# Nanobody edits against a VPLPA-CTERM protein sorting domain-containing protein from Pseudooceanicola nitratireducens

Target sequence: MKTILAAAGLSMLAFSAQAATTTIDFESFATGTTIAGTDLGGLTLATGFVSSGPNGTKAILPTGSDYTQKYRADFSATDVTAFSVDMGDYGQDADALFLFAYDSLGNELDSATGSLAAGVSGMTTLNVSSLSNIAYVIFFGEGFNTQNNVYADNLSFTTTPAVPLPAGLVLMGSALAGFGLIRRKG

Starting nanobody binder, numbered sequentially like the target: QVQLVESGGGLVQAGDSLTLSCAASGRTISKYNMGWFRQHPGKEREFVASIRRVGGFTYYADSVKGRFTISRDDVKNMVYLQMNSLKPEDTAVYYCAAVRGVRYTVYDSNYDYWGQGTQVTVSS

Folding the sequences together gives this model.
């Protein structure tokens, strides 16, 4: 019996572990649409309505008239390892930008910061990542009047399936199964 | 639990400068957003300045912008308020405060830990 056949079979088992990235750019929604509570391909936002954004594409603002709600995204998957978001303004005020990632117990896994200068229209990308599952993220701007009056766009998250079993472990299991058939015929 | 103790208050004349200090103990302030609040006699406590733990971003009440500067030294576990060009209306008890997490730093109701305050009196 050639080991090449067993090695080839084990190589085919490794195909199960591929990362996938989902991006939400809000272009499919009409301006004025409230998207809070909508499942966006495995991501649910606690606040948001669609508006024209500072980069000439659609983006979201917090739901409500005072814009004080922080963005929160909850993920339905249990293998989220990265998240990114673009945040921006039309350049009226300077803004500090914050992004925090949490596990399901509320422990902080990662954070990122950025800024928007006064008089500069545009967006800044913030990124977080973790080896542990990111259950949710909170992101917001803080500046003039300390309100979250900033746009969010291009929400992106990456799912990474569990690490496959090492090839040696699978090989050992296959050998034990074959070994048991020879010895324990009953 | 973090404990906070303010110092550096006193009686000064209008136009003078004063530096308030907030010494933290029990825990490092590196995990906390820090703030200064003040309370005039018979009035509610009001926001003065704050500084975030991440990014070092600072915020000021309009009445103190350009005159006051908040800073932090996480190694010494200290927060400072440099007060320049003091006015009689700055007369108050000044409080240092701390809060973890994402809460906005300008609202006193968001802060979990408070010092006992230091009196600043500015005579005309």
């Amino acid at each position: 019996m050639k080991t090449i056949l067993a090695a080839a079979g084990l190589s085919m088992l490794a195909f199960s572990a591929q990362a996938a990235t989902t991006t939400i750019d809000f272009e499919s929604f009409a301006t004025g649409t409230t998207i809070a509570g909508t499942d966006l391909g495995g991501l649910t936002l606690a606040t948001g309505f669609v508006s024209s954004g500072p980069n000439g594409t659609k983006a979201i603002l917090p739901t409500g008239s005072d814009y004080t709600q922080k963005y929160r995204a909850d993920f339905s998957a249990t293998d989220v390892t990265a998240f990114s978001v673009d945040m921006g303004d039309y350049g009226q005020d300077a803004d500090a930008l914050f992004l925090f990632a949490y596990d399901s117990l509320g422990n902080e896994l990662d954070s990122a910061t950025g800024s928007l200068a006064a008089g500069v229209s545009g967006m800044t990308t913030l990124n977080v990542s973790s080896l542990s599952n990111i259950a949710y993220v909170i992101f917001f701007g803080e500046g003039f009047n300390t309100q979250n009056n900033v746009y969010a766009d291009n929400l992106s998250f990456t799912t990474t399936p569990a690490v496959p079993l090492p090839a040696g472990l699978v090989l050992m299991g296959s050998a034990l199964a074959g070994f048991g058939l020879i010895r324990r015929k009953g | 639990q973090v404990q906070l103790v303010e110092s550096g208050g006193g009686l000064v004349q209008a136009g003078d400068s004063l530096t308030l200090s907030c010494a933290a103990s029990g825990r490092t302030i590196s995990k906390y957003n820090m703030g200064w609040f003040r309370q005039h006699p018979g009035k509610e406590r009001e926001f003065v300045a704050s500084i975030r733990r991440v990014g070092g971003f600072t915020y000021y009440a309009d009445s103190v912008k350009g005159r006051f500067t908040i800073s932090r030294d996480d190694v010494k576990n200290m927060v400072y308020l440099q007060m320049n060009s003091l006015k009689p209306e700055d007369t108050a008890v000044y409080y240092c405060a701390a809060v973890r997490g994402v809460r906005y730093t300008v609202y006193d109701s968001n802060y979990d830990y408070w010092g006992q305050g230091t009196q600043v009196t500015v005579s005309s």

All structures and outcomes here come from computational prediction, not from an assay.

## Tyr59Lys and Val106Ala

The model suggested that Tyr59Lys with Val106Ala left affinity about where it was. In the binder's CDR2 loop, Tyr59 had hydrogen-bonded to target Glu142; lysine formed a salt bridge there and bonded to the target's Gly143 backbone. In CDR3, Ala106 gave up a marginal contact with target Thr146. Binder Tyr104 stopped packing against target Lys70 and Phe140, perhaps offsetting the new charge pair. The starting design remained the running best.

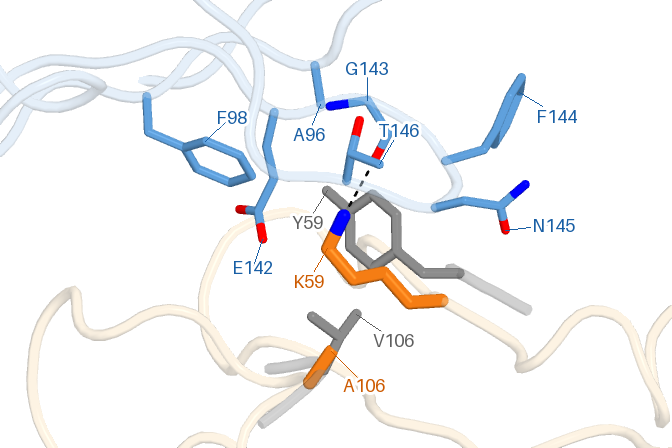
Tyr59Lys and Val106Ala near target Glu142, Gly143 and Thr146, with old side chains gray, new ones orange and target residues blue. Throughout, dashed lines are the polar contacts of just the one model drawn; only those that persist from model to model count as bonds in the text.

## Arg53Tyr and Val106Ala

In this model, Arg53Tyr with Val106Ala appeared to leave the nanobody better at binding. CDR2 Tyr53 replaced a salt bridge to target Glu108 with a hydrogen bond and packing, while binder Lys31 took over the charge pairing. Ala106 again made no steady contact. Engaging the glutamate with two residues plausibly helped, although neither edit was tested alone. This mutant became the running best.

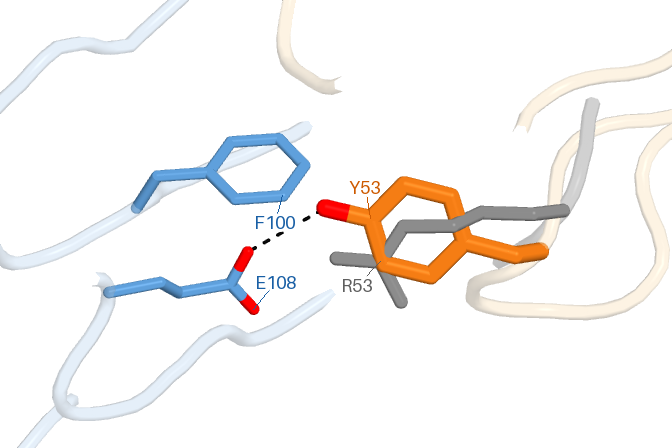
Arg53Tyr beside target Phe100 and Glu108.

## Tyr53Lys and Tyr59His

With Tyr53Lys and Tyr59His, predicted affinity worsened sharply. The two tyrosines had packed against and hydrogen-bonded to target Glu108 and Glu142, respectively. The mutant could not be placed reliably on the target, so no new contacts were available to explain the drop. Both edits were discarded.

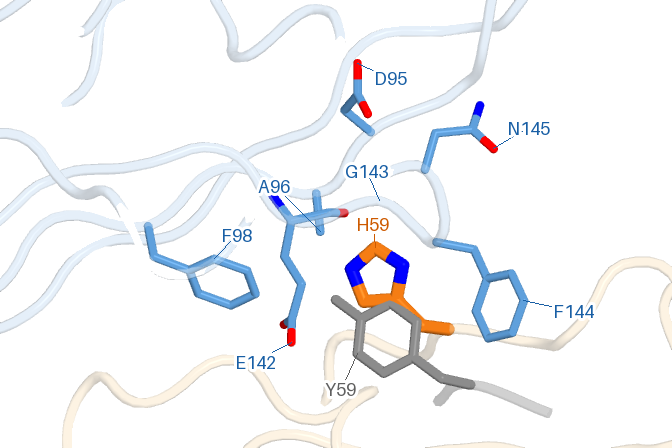
Tyr59His near target Ala96, Phe98 and Glu142.

## Tyr59Phe and Val102Thr

As a result of Tyr59Phe and Val102Thr, predicted affinity was gained. Lacking the hydroxyl, Phe59 lost its hydrogen bond to target Glu142 but packed against that residue and the target's nonpolar Ala96 and Phe98. Binder Thr105 now supplied hydrogen bonds to Glu142. In CDR3, Thr102, similar in shape to valine, preserved contacts with target Lys70, Phe100, Ile138 and Phe140. Added hydrophobic packing with the glutamate still satisfied may explain the pair's advantage. Both edits joined the running best.

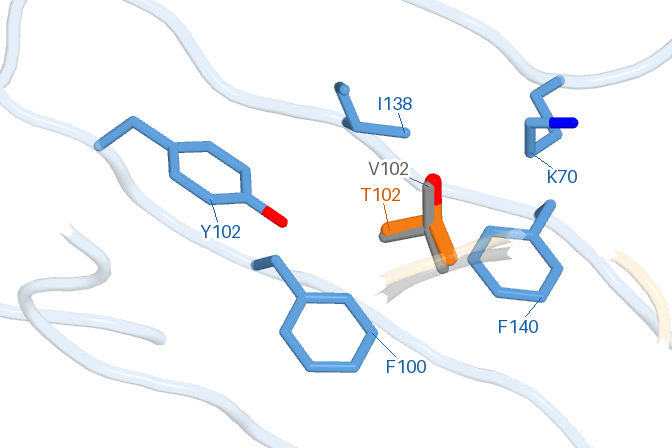
Val102Thr among target Lys70, Phe100, Tyr102, Ile138 and Phe140.

## Arg52Asp and Phe59Met

The model suggested that Arg52Asp with Phe59Met left affinity far lower than before, and it found no dependable binding geometry. CDR2 Arg52 had lain against target Phe98 and Phe140 and formed a salt bridge with Glu142. A short, acidic aspartate would probably lose that packing and repel the glutamate, while methionine removed the ring at position 59. Neither edit was kept.

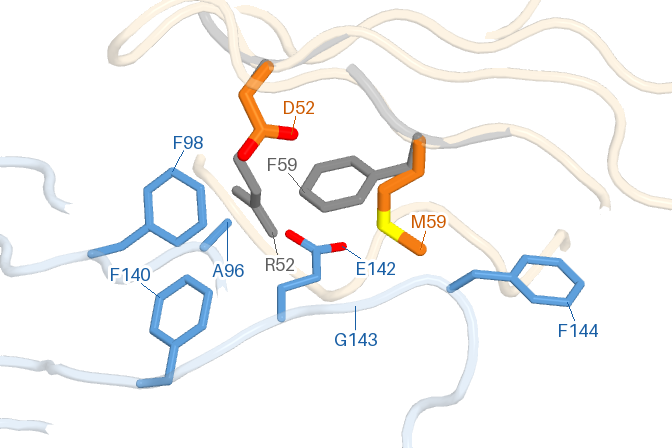
Arg52Asp and Phe59Met, laid onto the earlier design's pose, near target Phe98, Phe140 and Glu142.

## Gly55Gln and Thr102Asn

In this model, Gly55Gln with Thr102Asn appeared to make binding much weaker. CDR2 Gln55 packed against and hydrogen-bonded to target Thr113, which glycine had only grazed. Asn102 bonded to the target's Tyr102 but lost contact with its Lys70, and binder Val54 left target Phe98. The new hydrogen bonds may have been poor compensation for disturbed packing. The running best stood.

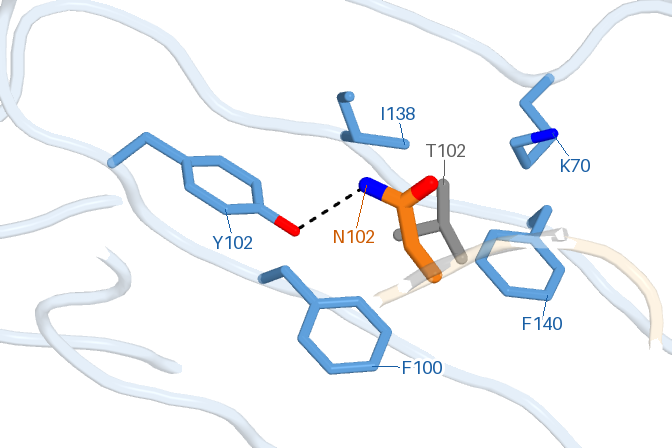
Thr102Asn among target Lys70, Phe100, Tyr102, Ile138 and Phe140.

## Arg52Tyr and Thr105Arg

Predicted affinity fell steeply with Arg52Tyr and Thr105Arg. Tyr52 kept contact with target Phe98 and hydrogen-bonded to Glu142, but lost Phe140. In CDR3, Arg105 replaced threonine's hydrogen bonds to Glu142 with a salt bridge, while binder Tyr104 came away from target Lys70 and Phe140. Relocating the positive charge thus preserved an ion pair, apparently at the expense of covering Phe140. The mutant was set aside.

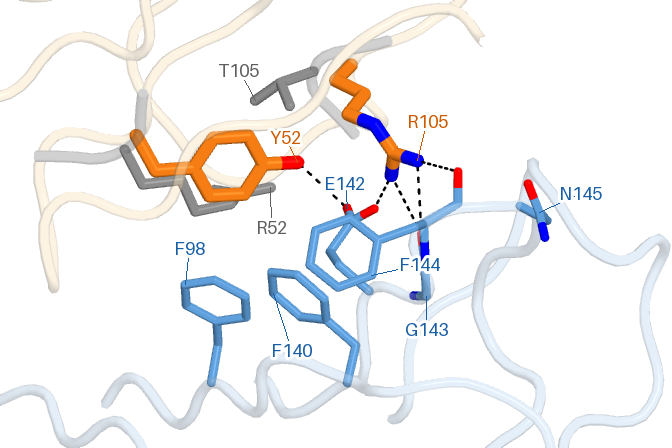
Arg52Tyr and Thr105Arg near target Phe98, Phe140, Glu142 and Gly143.

## Phe59Tyr and Tyr104Lys

Phe59Tyr with Tyr104Lys brought a loss of predicted affinity. Tyr59 regained its hydrogen bond to target Glu142 but left Ala96 and Phe98, and binder Thr105 lost its bonds to the glutamate. CDR3 Tyr104 had packed against target Lys70, Phe140 and Glu142, whereas lysine reached only target Tyr67. Reduced nonpolar contact at both positions was a likely cause, and neither edit was retained.

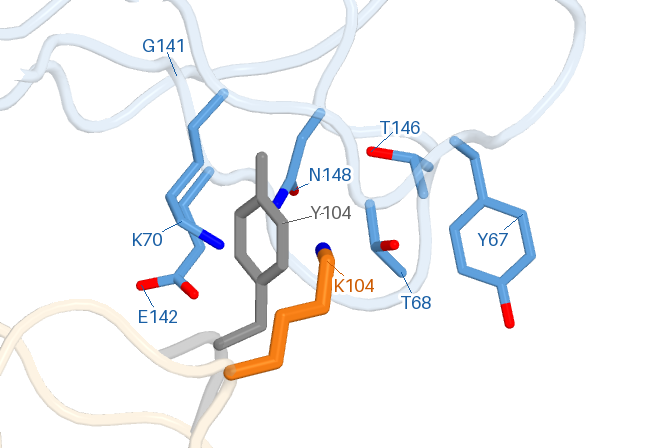
Tyr104Lys near target Tyr67, Lys70, Gly141 and Glu142.

## Phe57Tyr and Thr102Gly

The model suggested that Phe57Tyr with Thr102Gly left affinity much lower. CDR2 Tyr57 still lay against target Ala96, Phe98 and Thr113, exchanging contact with Ser115 for a hydrogen bond to the Gly114 backbone. Gly102 made only a backbone hydrogen bond to the target's Tyr102. Removing this side chain probably left a gap over target Phe100, Ile138 and Phe140. The running best was unchanged.

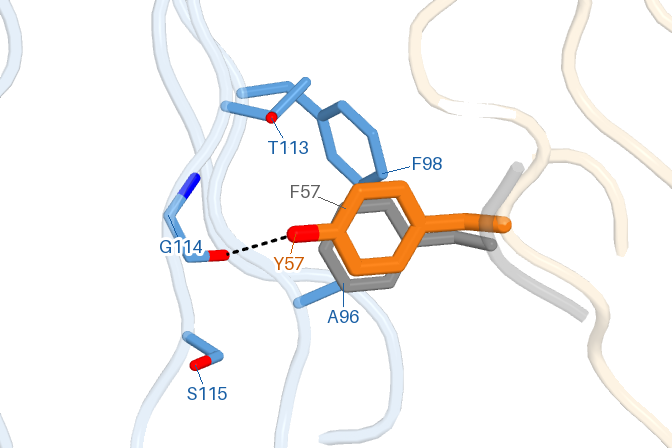
Phe57Tyr near target Ala96, Phe98, Thr113, Gly114 and Ser115.

## Tyr53Gly and Tyr104Lys

In this model, Tyr53Gly with Tyr104Lys appeared to leave the nanobody worse at binding. Glycine abandoned the contacts Tyr53 had made with target Phe100 and Glu108. Lys104 bonded to the target backbone at Gln69 and Gly141 but did not cover Phe140, and binder Val54 lost target Phe98 and Thr113. Polar contacts seemingly could not replace the two rings. Both edits were dropped.

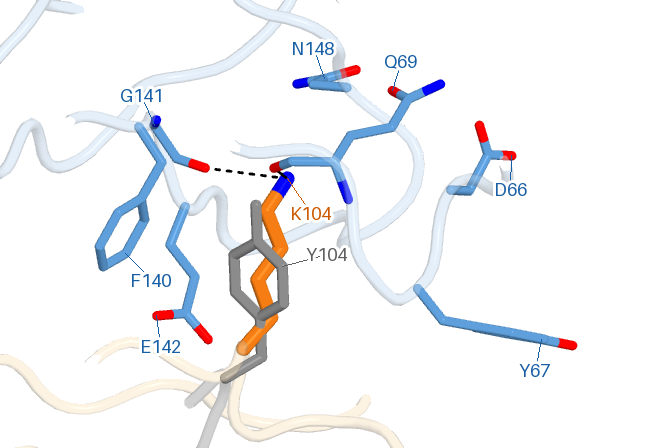
Tyr104Lys near target Gln69, Phe140, Gly141 and Glu142.

## Phe57Tyr and Phe59Tyr

With Phe57Tyr and Phe59Tyr, computed affinity worsened. The added hydroxyls bonded to the target's Gly114 backbone and to Glu142, respectively. However, Tyr57 lost target Ser115, Tyr59 lost Ala96 and Phe98, and binder Val54 also left Phe98. Satisfying the hydroxyls may have drawn CDR2 off this nonpolar patch. Both phenylalanines stayed in the running best.

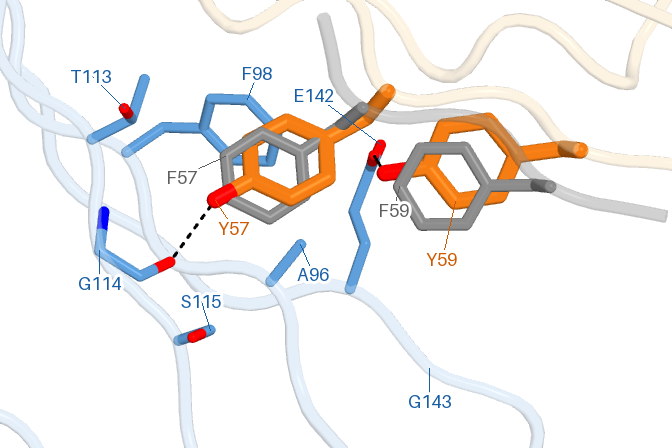
Phe57Tyr and Phe59Tyr near target Ala96, Phe98, Gly114 and Glu142.

## Thr102Asp and Tyr104Ile

As a result of Thr102Asp and Tyr104Ile, predicted affinity was neither clearly gained nor lost. Asp102 kept the packing against target Phe100, Ile138 and Phe140, adding a salt bridge to Lys70 and a hydrogen bond to the target's Tyr102. Ile104 lost tyrosine's bond to the target's Gly141 backbone but retained its packing partners. The neighboring lysine plausibly made the buried charge tolerable, and position 104 evidently did not require a ring in this pairing. The edits were not carried forward.

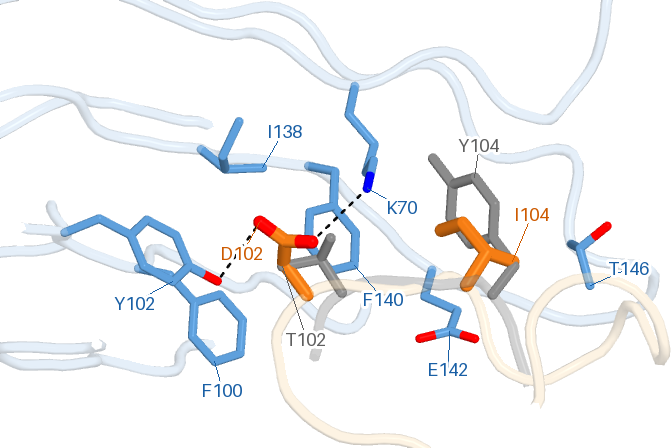
Thr102Asp and Tyr104Ile near target Lys70, Phe100, Tyr102, Phe140 and Glu142.

## Phe59Ser and Tyr107Met

The model suggested that Phe59Ser with Tyr107Met left affinity far lower. Phe59 had packed against target Ala96, Phe98 and Glu142, while CDR3 Tyr107 had rested on target Tyr67 and hydrogen-bonded to Thr146. Neither replacement made a lasting contact, and binder Tyr104 lost target Lys70 and Phe140. Removing both rings probably loosened the wider interface. The mutant was discarded.

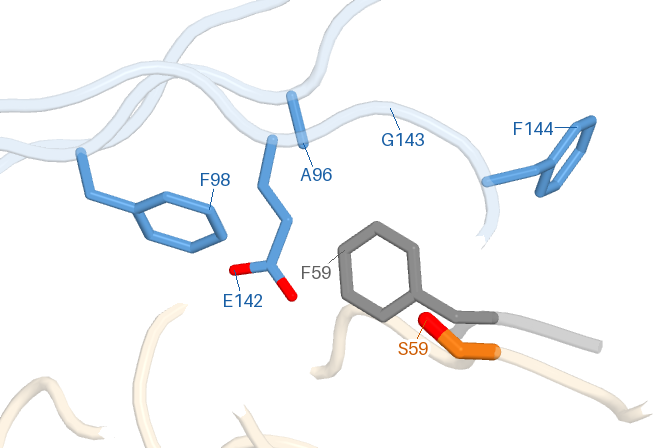
Phe59Ser near target Ala96, Phe98 and Glu142.

## Gly55Ile and Thr105Arg

In this model, Gly55Ile with Thr105Arg appeared to weaken binding greatly, and the mutant's placement was too uncertain to yield contacts. Isoleucine might have strained CDR2 where glycine had sat near target Thr113, and arginine removed the small hydroxyl side chain that bonded to target Glu142. Their separate effects were unresolved, and neither was kept.

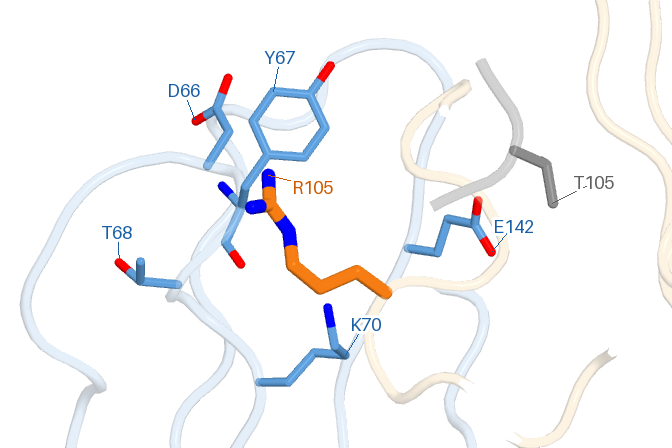
Thr105Arg, laid onto the earlier design's pose, near target Tyr67, Lys70 and Glu142.

## Lys31Arg and Tyr53Lys

Predicted affinity declined with Lys31Arg and Tyr53Lys. In CDR1, Arg31 did not sustain lysine's salt bridge to target Glu108. Lys53 only brushed that glutamate and lost the ring's packing against target Phe100. Positive charge near Glu108 was apparently insufficient without a suitable shape. The running best was retained.

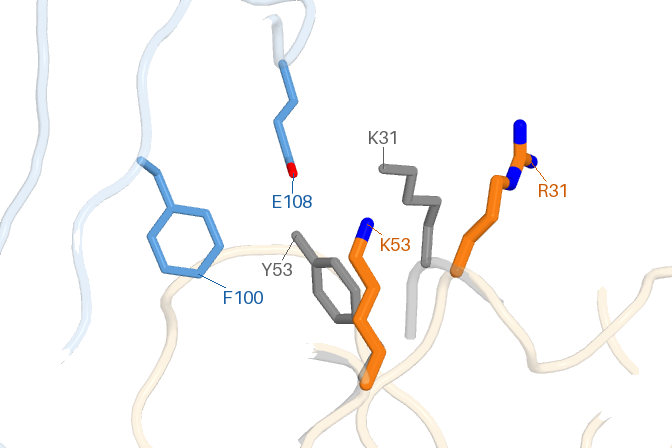
Lys31Arg and Tyr53Lys near target Phe100 and Glu108.

## Tyr107Trp and Asn110Trp

Tyr107Trp with Asn110Trp led to a loss of predicted affinity. Trp107 still packed against target Tyr67 but lacked tyrosine's hydrogen bond to Thr146. In CDR3, Trp110 reached target Thr68, where asparagine had made no regular contact. The extra bulk may not have repaid the missing bond. Neither edit was adopted.

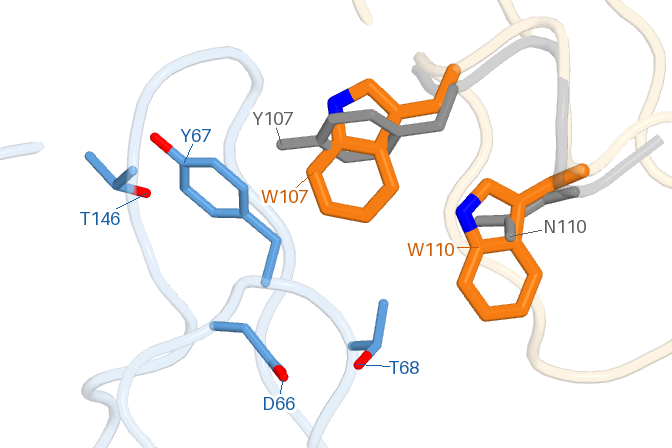
Tyr107Trp and Asn110Trp near target Tyr67, Thr68 and Thr146.

## Phe57Trp and Asn110Ser

The model suggested that Phe57Trp with Asn110Ser left affinity roughly unchanged. Trp57 preserved packing against target Ala96, Phe98, Thr113 and Ser115 and added a hydrogen bond to Thr113. Binder Val54 lost target Phe98 and gained Ser111, while Ser110, like asparagine, stayed clear of the target. The larger ring seemed to fit without net benefit, so the running best stood.

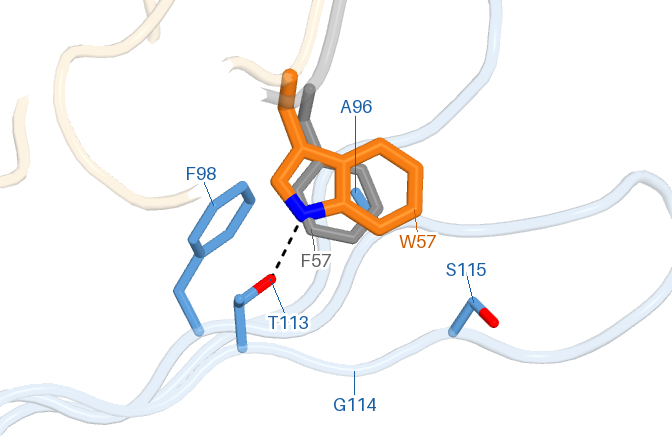
Phe57Trp near target Ala96, Phe98, Thr113 and Ser115.

## The final design and the target's preferences

The best design overall carried Arg53Tyr, Tyr59Phe, Val102Thr and Val106Ala. Its predicted binding was far better than the starting design's, with moderate confidence in the modelled interface.

Final sequence: QVQLVESGGGLVQAGDSLTLSCAASGRTISKYNMGWFRQHPGKEREFVASIRYVGGFTFYADSVKGRFTISRDDVKNMVYLQMNSLKPEDTAVYYCAAVRGTRYTAYDSNYDYWGQGTQVTVSS

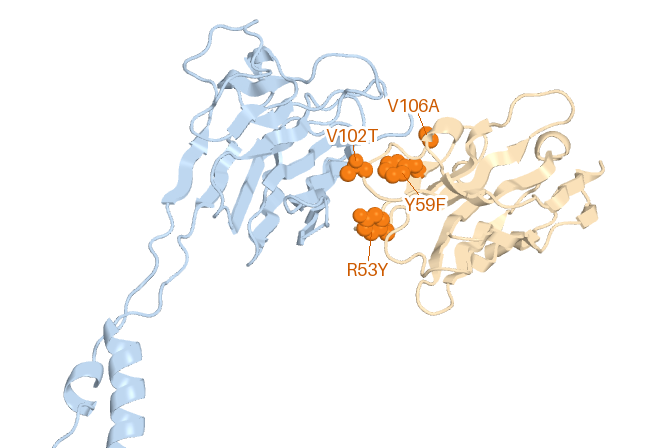
The final complex, with the target pale blue, the binder pale orange and side chains that differ from the start as orange spheres.

Because edits came in pairs, preferences at single positions were inferred. The predictions favored covering the target's hydrophobic strand surface, formed by Ala96, Phe98, Phe100, Ile138 and Phe140. In the binder, this meant valine at 54, phenylalanine or tryptophan at 57, phenylalanine at 59, a compact side chain such as threonine at 102, and tyrosine at 104. Asp102 with Ile104 was a comparable alternative.

Around that surface, the predictions favored binder Arg52 and Thr105 for target Glu142, binder Lys31 and Tyr53 for target Glu108, and binder Tyr107 for target Tyr67 and Thr146. They argued against replacing Arg52, enlarging Gly55, placing glycine or asparagine at 102, arginine at 105, or lysine at 53 or 104, and more generally against trading nonpolar packing for extra hydrogen bonds.